Editing a helical minibinder against a SocA-like Panacea domain

The surface this binder covers is a patchwork of helices, loops and a little strand, with aromatic side chains and prolines set among polar groups. It belongs to an antitoxin SocA-like Panacea domain-containing protein from candidate phyla bacteria. The binder is a 72-residue miniprotein that lays two helices against it.

Target sequence: MTRDEWLVLAIAAADEAGISPIQLQQSVFLFSLKREKDLGPDFYDFEPHNYGSAAKEAEGPFSQALYADLDALVADGLVSKSWQPGAPWSVFRPTERANDWIKDLRREAQKDALSYLEEAVAWVRQLSVYESVHKTASIRVIG

Starting binder: SEERERRLRELDEEKDRLEYTGILIIFNMWVVVYRGPGGGIDWEEYRRLRRRLEEVERRLFEVNREYFRVLA

Structure prediction before any mutation:
Amino acid sequence: MTRDEWLVLAIAAADEAGISPIQLQQSVFLFSLKREKDLGPDFYDFEPHNYGSAAKEAEGPFSQALYADLDALVADGLVSKSWQPGAPWSVFRPTERANDWIKDLRREAQKDALSYLEEAVAWVRQLSVYESVHKTASIRVIG
Amino acid sequence: SEERERRLRELDEEKDRLEYTGILIIFNMWVVVYRGPGGGIDWEEYRRLRRRLEEVERRLFEVNREYFRVLA
Repeated sequence: MTRDEWLVLAIAAADEAGISPIQLQQSVFLFSLKREKDLGPDFYDFEPHNYGSAAKEAEGPFSQALYADLDALVADGLVSKSWQPGAPWSVFRPTERANDWIKDLRREAQKDALSYLEEAVAWVRQLSVYESVHKTASIRVIG
Repeated sequence: SEERERRLRELDEEKDRLEYTGILIIFNMWVVVYRGPGGGIDWEEYRRLRRRLEEVERRLFEVNREYFRVLA
């Protein structure tokens, strides 16, 4: 499975409330960390980068490729980006055009990998931004 | 109208800039926690980033409120 196929499965794992871009980055980060050896060399790179002083605002475990793939999925009409009154952050959901594709991907995916991804999404979505920072950063120390 | 559509586009662009800035701040907070385990965390830097994130969120609320006022 390709990285964009896993990305859309991560978005589909959220409920009707959708998933924010930071929740998505963190969920896919956890997935990559636990499934690293089963994911090809083209999967998203989340390692903390040694950003030089010239990269002042891009410091941290952020995947530019994930953000670009997300934008491409939205442009293709497979993912919707929505913004609700009183909710400062955008959320993402699969569109109806993606339903059959997601169904096929779920059938094809390795079951334990998909189960972990779905659990990671559910866990991350229950955390505040501040909780998620501390908990996701500490996982490498513990595990 | 063309004026209304231009205003909505401007607000959407401001939203995108603010969201990107907020995501980067969150990742910088992650770096502070990751690189300082066991009491080596630079809490002054963490709180500075948190205050910047709170300002970004306040601005996002303001842009959100104006966007939906104009849209309606």

All structures and effects on binding described here come from computation, not experiment. Each step edits the parent, meaning the best design so far, and is judged against it. Edited residues always belong to the binder.

1. With Phe27 to Tyr and Arg50 to Met, the binder's predicted grip on the target loosens. Phe27, in helix 1, lies against target Gln25, Gly60, Pro61 and Phe62. Tyrosine trades Gln25 and Pro61 for Pro48 and His49, hydrogen bonding to the His49 backbone. In helix 2, Met50 does not keep arginine's contact with target Tyr130, and binder Met29 loses that ring too. The new hydrogen bond apparently fails to offset the lost packing, though either edit could be responsible. The parent stays.

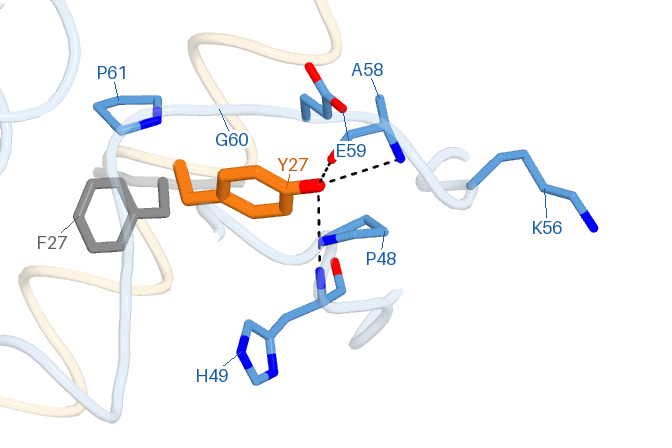
Phe27 to Tyr near target Pro48, His49, Gly60 and Pro61, with the old side chain gray, the new one orange and target residues blue. Dashes in these pictures mark polar contacts in a single prediction; a bond that most other predictions lack is treated as absent in the text.

2. The variant carrying Ile23 to Phe and Trp43 to Thr is predicted to bind about as tightly as the parent. Ile23, in helix 1, touches target Pro21, Phe62 and Tyr67; phenylalanine keeps Tyr67 but otherwise shifts to Gln25 and Ser63. In helix 2, the small Thr43 gives up tryptophan's packing on target His134, and binder Tyr46 also lets go of that histidine. Binder Glu57 gains a hydrogen bond to target Tyr130, so gains and losses may cancel. Neither edit is kept.

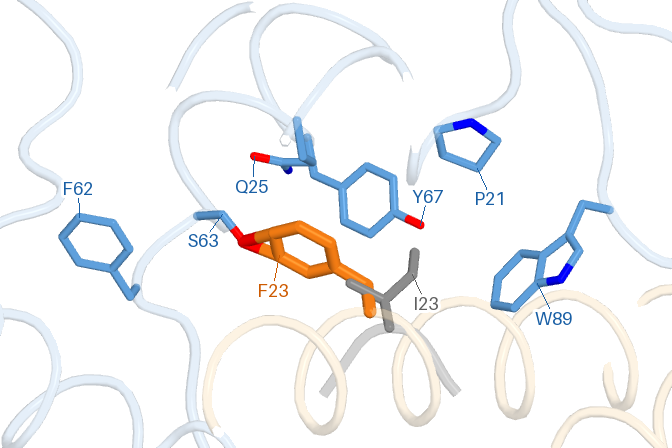
Ile23 to Phe among target Pro21, Gln25, Phe62, Ser63 and Tyr67.

3. Gly22 to Leu with Val31 to Met gives what is probably a far worse binder, according to the model. In the parent's helix 1, Gly22 only grazes target Trp89, while Val31 rests on target Glu59 and Gly60. Both replacements are larger and might crowd the interface, but the variant cannot be placed reliably, so this remains a guess. Both are dropped.

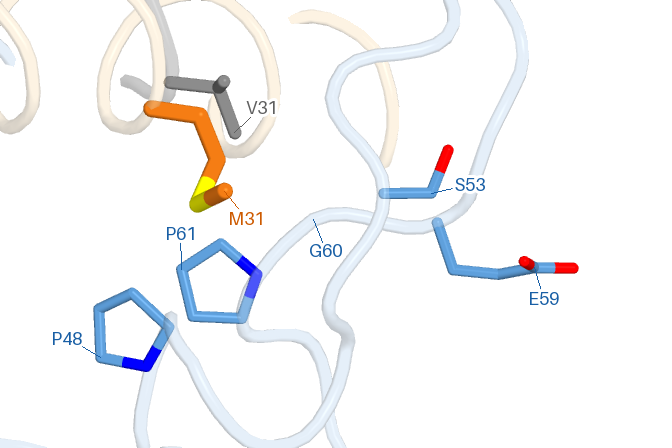
Val31 to Met beside target Pro48, Glu59, Gly60 and Pro61.

4. If Met29 to Phe and Glu54 to Ile are introduced, binding is expected to weaken. Met29 in helix 1 packs against target Tyr130, which Glu54 in helix 2 just brushes. A rigid ring may fit there less easily than flexible methionine, but the variant's position is too uncertain to show this or to separate the edits. The parent stands.

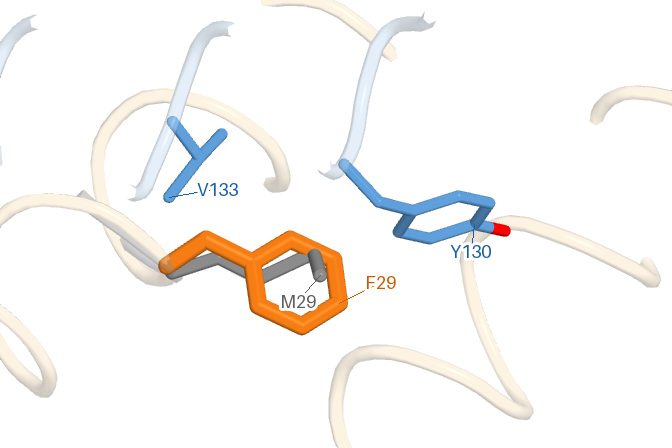
Met29 to Phe, laid onto the parent's pose, near target Tyr130 and Val133.

5. Under Ile26 to Leu and Val63 to Trp, the modelled grip loosens sharply. Ile26 in helix 1 meets target Ile22 and Val129, and Val63 in helix 2 meets target Trp83. Leucine moves a branch point and tryptophan adds much bulk, so either could spoil a close hydrophobic fit. No trustworthy arrangement of the complex emerges to decide between them, and both are discarded.

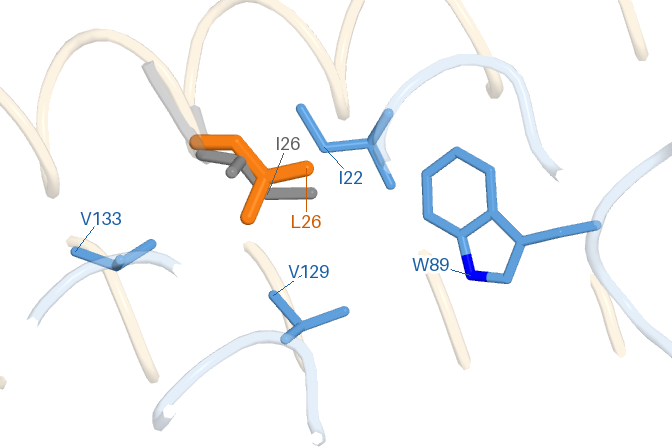
Ile26 to Leu, laid onto the parent's pose, near target Ile22, Trp89, Val129 and Val133.

6. With Glu19 to Thr and Leu24 to Phe, both in helix 1, the complex is predicted to hold far less tightly than the parent's. Glu19 forms a salt bridge with target Lys81, hydrogen bonds to the side chain and backbone of Ser90, and leans on Trp89. Leu24 has no lasting target contact. Short, uncharged threonine cannot form that salt bridge, which is a plausible cause, but the variant's placement is unreliable and Phe24 may contribute. Neither edit survives.

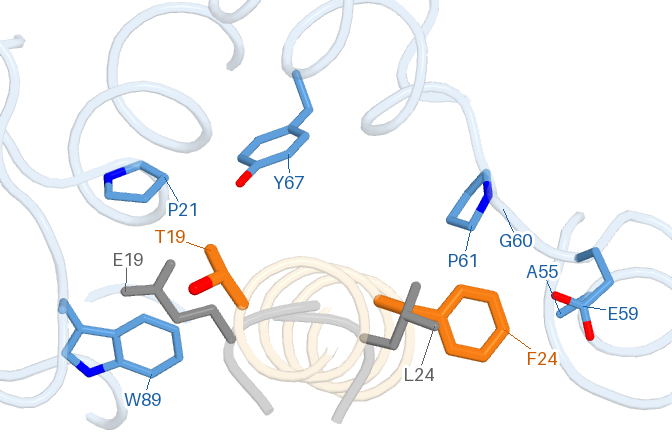
Glu19 to Thr and Leu24 to Phe, with target Pro21, Glu59, Pro61, Tyr67 and Trp89.

7. Val33 to Ala, on its own, probably makes a worse binder by prediction. From helix 1, valine packs against target His134 and Ala137, whereas alanine scarcely reaches Ala137. Binder Phe27, Met29 and Trp30 also lose contact with target Gly60, Tyr130 and Pro61, respectively. Valine's extra methyl groups seem to fill a space that helps seat this stretch of helix. Valine stays.

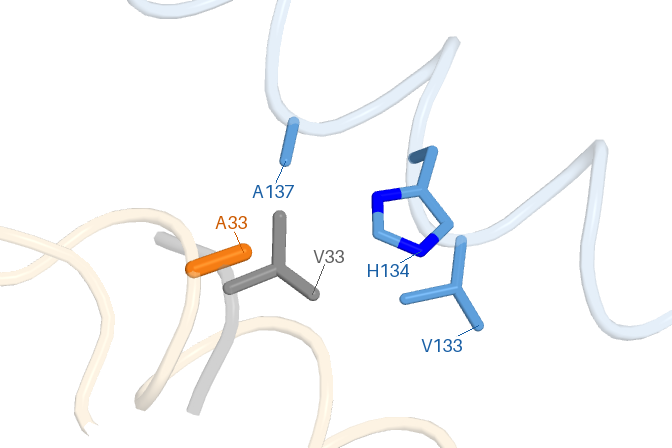
Val33 to Ala facing target Val133, His134 and Ala137.

8. Introducing Tyr34 to Leu and Arg50 to Lys is expected to weaken binding greatly. Tyr34 in helix 1 lies against target Pro48 and Arg140, and Arg50 against target Tyr130. Lysine preserves charge and much of the length, while leucine gives up both reach and a polar tip. That makes position 34 the likelier suspect, although there is no dependable model of this complex to check. The pair is rejected.

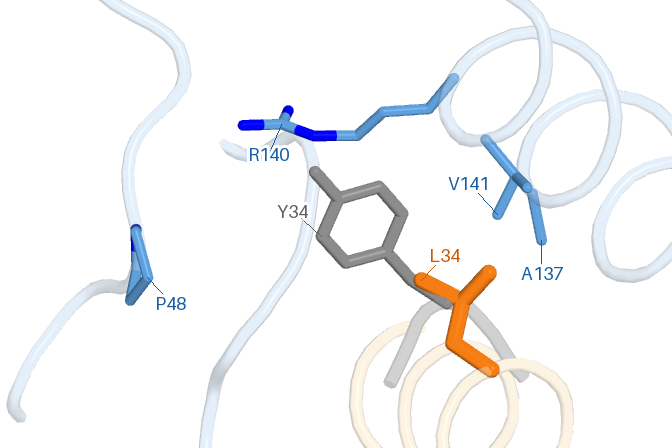
Tyr34 to Leu near target Pro48, Ala137, Arg140 and Val141.

9. With Asp16 to Gln and Glu19 to Leu, the predicted grip loosens greatly. Both helix 1 acids form salt bridges with target Lys81. The edits remove both charges, and leucine's side chain cannot hydrogen bond to target Ser90. The variant finds no convincing position, so its contacts are unknown, but the result fits step 6 in suggesting that Glu19 matters. The acids remain.

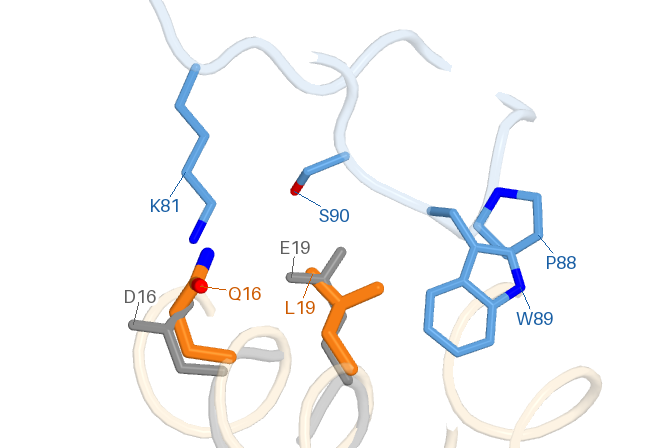
Asp16 to Gln and Glu19 to Leu, laid onto the parent's pose, near target Lys81, Pro88, Trp89 and Ser90.

10. The Asp12 to Glu variant is predicted to bind more tightly than the parent. Aspartate, early in helix 1, makes no steady contact; glutamate, longer by one methylene, reaches target Trp83. Binder Lys15 moves away from the like charge of target Lys81 and hydrogen bonds to the Pro88 backbone. Binder Glu57 and Phe61 gain packing on target Pro88 and Ala87, while binder Asn64 loses some. Added reach and eased repulsion may both help. This variant becomes the parent.

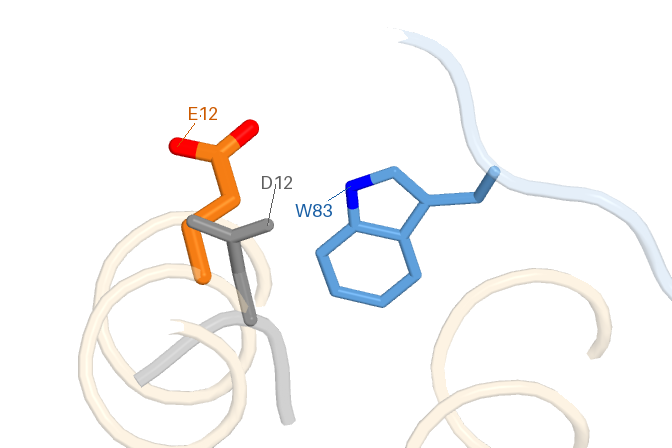
Asp12 to Glu beside target Trp83.

11. Asn28 to Tyr with Leu49 to Ile is modelled as a probable, and large, loss of affinity. In this parent, Asn28 in helix 1 touches target Tyr51, a contact the bulkier tyrosine does not keep. Position 49 in helix 2 makes no steady contact with either side chain. Binder Trp30 loses target Phe29, and binder Asn64 its hydrogen bond to the target Pro88 backbone, while binder Tyr34 gains target Val141. These modest shifts do not explain so large a drop. The parent is unchanged.

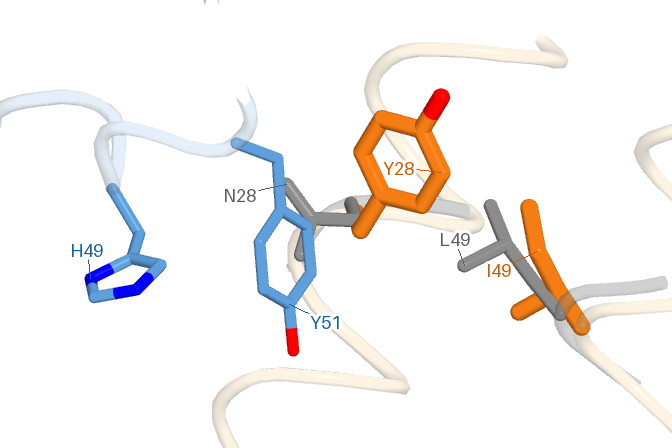
Asn28 to Tyr and Leu49 to Ile, with target His49 and Tyr51.

12. If Tyr34 to Arg and Leu60 to Met are introduced, binding is expected to improve. Where tyrosine packs on target Arg140, arginine hydrogen bonds to the backbone of target Ala137 and Ile139. Its long chain and donor-rich tip suit exposed carbonyls, something the leucine of step 8 cannot offer. Met60 in helix 2 keeps leucine's contacts with target Pro88 and Trp89. The contacts point to Arg34, though it is not tested alone. Both edits carry forward.

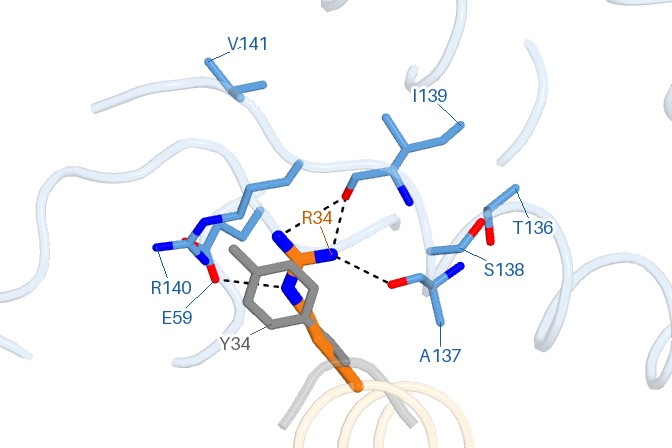
Tyr34 to Arg near target Thr136, Ala137, Ile139 and Arg140.

13. With Lys15 to Leu and Arg50 to Lys, the predicted grip tightens. Leu15 in helix 1 gives up the hydrogen bond to the target Pro88 backbone but still packs on Trp83, where a hydrophobic side chain plausibly suits the ring. Lys50 keeps target Tyr130, so lysine is tolerable in this setting despite step 8. Binder Asp16 and Glu19 gain packing on target Trp83 and Pro21, while binder Glu12 loses Trp83 and binder Tyr20 its hydrogen bond to target Gln64. The credit cannot be divided, and both edits enter the parent.

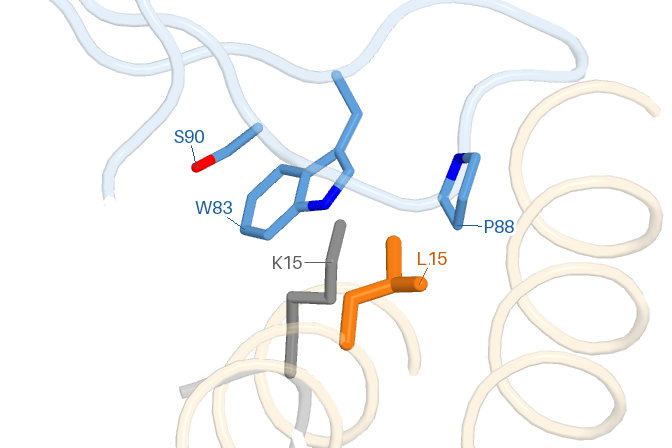
Lys15 to Leu near target Trp83, Pro88 and Ser90.

14. The variant with Trp30 to Phe and Arg35 to Tyr, both in helix 1, is computed to bind about as tightly as the parent. Phe30 keeps target Phe29 and Ala137 and adds Phe62, but loses Val133 and, lacking the indole nitrogen, the hydrogen bond to Thr136. Arg35 has no steady partner, whereas Tyr35 hydrogen bonds to target Glu47 and rests on Pro48. One edit may compensate for the other. Neither is adopted.

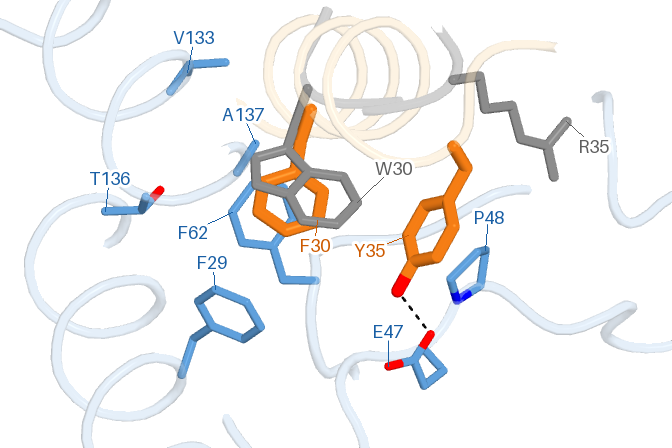
Trp30 to Phe and Arg35 to Tyr among target Phe29, Glu47, Pro48, Phe62 and Thr136.

15. Leu15 to Asp alone is probably a change for the worse in predicted binding. Aspartate still touches target Trp83, but binder Asp16 loses that ring, and binder Glu19 loses both its packing on target Pro21 and its salt bridge to Lys81. New contacts from binder Glu57 and Tyr67 to target Trp89 and Trp83 evidently fall short. A small, charged side chain seems a poor partner for Trp83, and may disturb the neighbouring acids. Leucine stays.

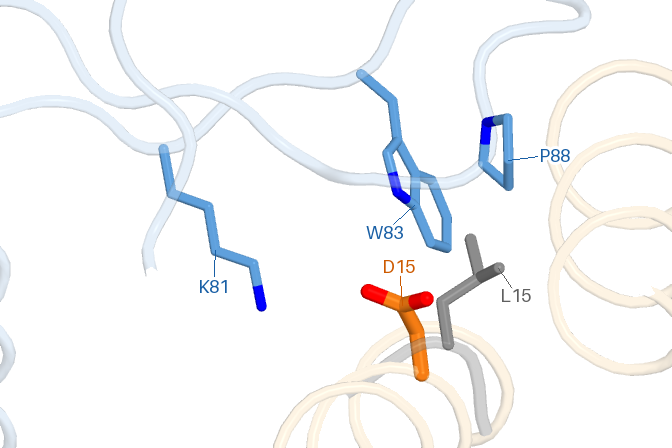
Leu15 to Asp near target Lys81, Trp83 and Pro88.

16. If Ile23 to Met and Met60 to Leu are introduced, binding is predicted to improve. Met23 keeps target Pro21, Ile22, Phe62 and Tyr67, and exchanges Trp89 for Pro61. Its flexible chain may follow this uneven surface better than isoleucine or the phenylalanine of step 2. The restored Leu60 touches target Pro88 and Trp89 just as methionine does, which hints that position 23 matters more, without proving it. Both edits are kept.

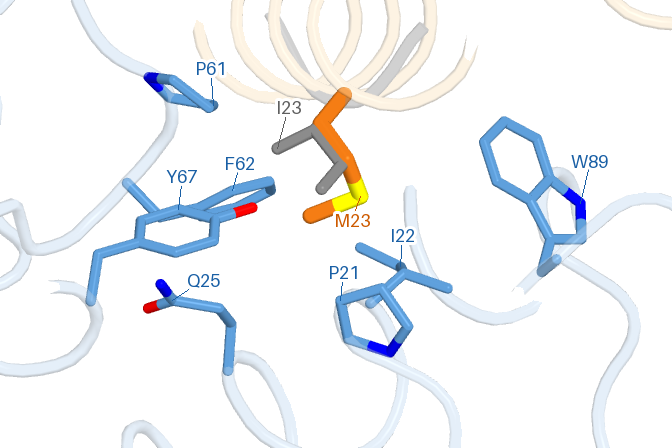
Ile23 to Met among target Pro21, Ile22, Pro61, Phe62, Tyr67 and Trp89.

The design from step 16 is the best overall. It is predicted to bind far better than the start, with a confidently modelled interface, and differs by Asp12 to Glu, Lys15 to Leu, Ile23 to Met, Tyr34 to Arg and Arg50 to Lys.

Final binder: SEERERRLRELEEELDRLEYTGMLIIFNMWVVVRRGPGGGIDWEEYRRLKRRLEEVERRLFEVNREYFRVLA

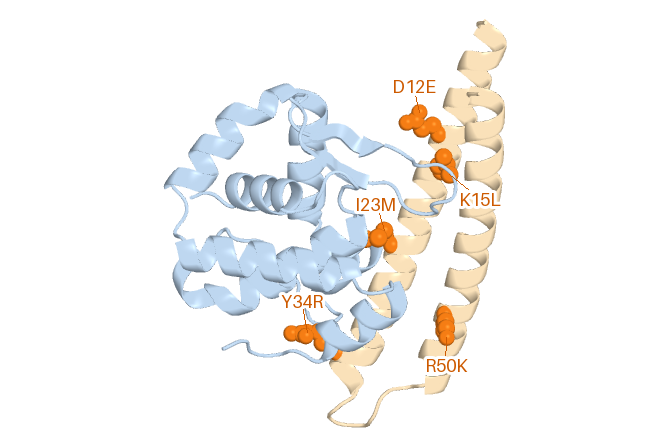
The whole final complex, with the target pale blue, the binder pale orange and side chains that differ from the start as orange spheres.

The predictions favor a hydrophobic face on helix 1 with polar anchors at either end. Binder Met23, Ile26 and Phe27 cover the patch around target Ile22, Pro61 and Phe62, an aromatic ring at 30 meets target Phe29, and Val33 fills the space by target His134 and Ala137. At one end, acids at 16 and 19 pair with target Lys81, leucine at 15 lies on target Trp83, and glutamate is preferred to aspartate at 12. At the other, Arg34 supplies hydrogen bonds to the backbone of target Ala137 and Ile139 and, in the final model, a salt bridge to Glu47.

On helix 2, the favored designs keep arginine or lysine at 50 against target Tyr130, and leucine or methionine at 60 against target Pro88 and Trp89. Binder Phe61, Asn64 and Phe68, never edited, line the target loop from Trp83 to Pro88.

The clearest things to avoid are alanine at 33 and aspartate at 15, each tested alone. Paired edits also caution, less certainly, against removing the acid at 19, placing leucine at 34, reshaping Ile26 or Phe27, and adding bulk at 22, 28, 29, 31 or 63.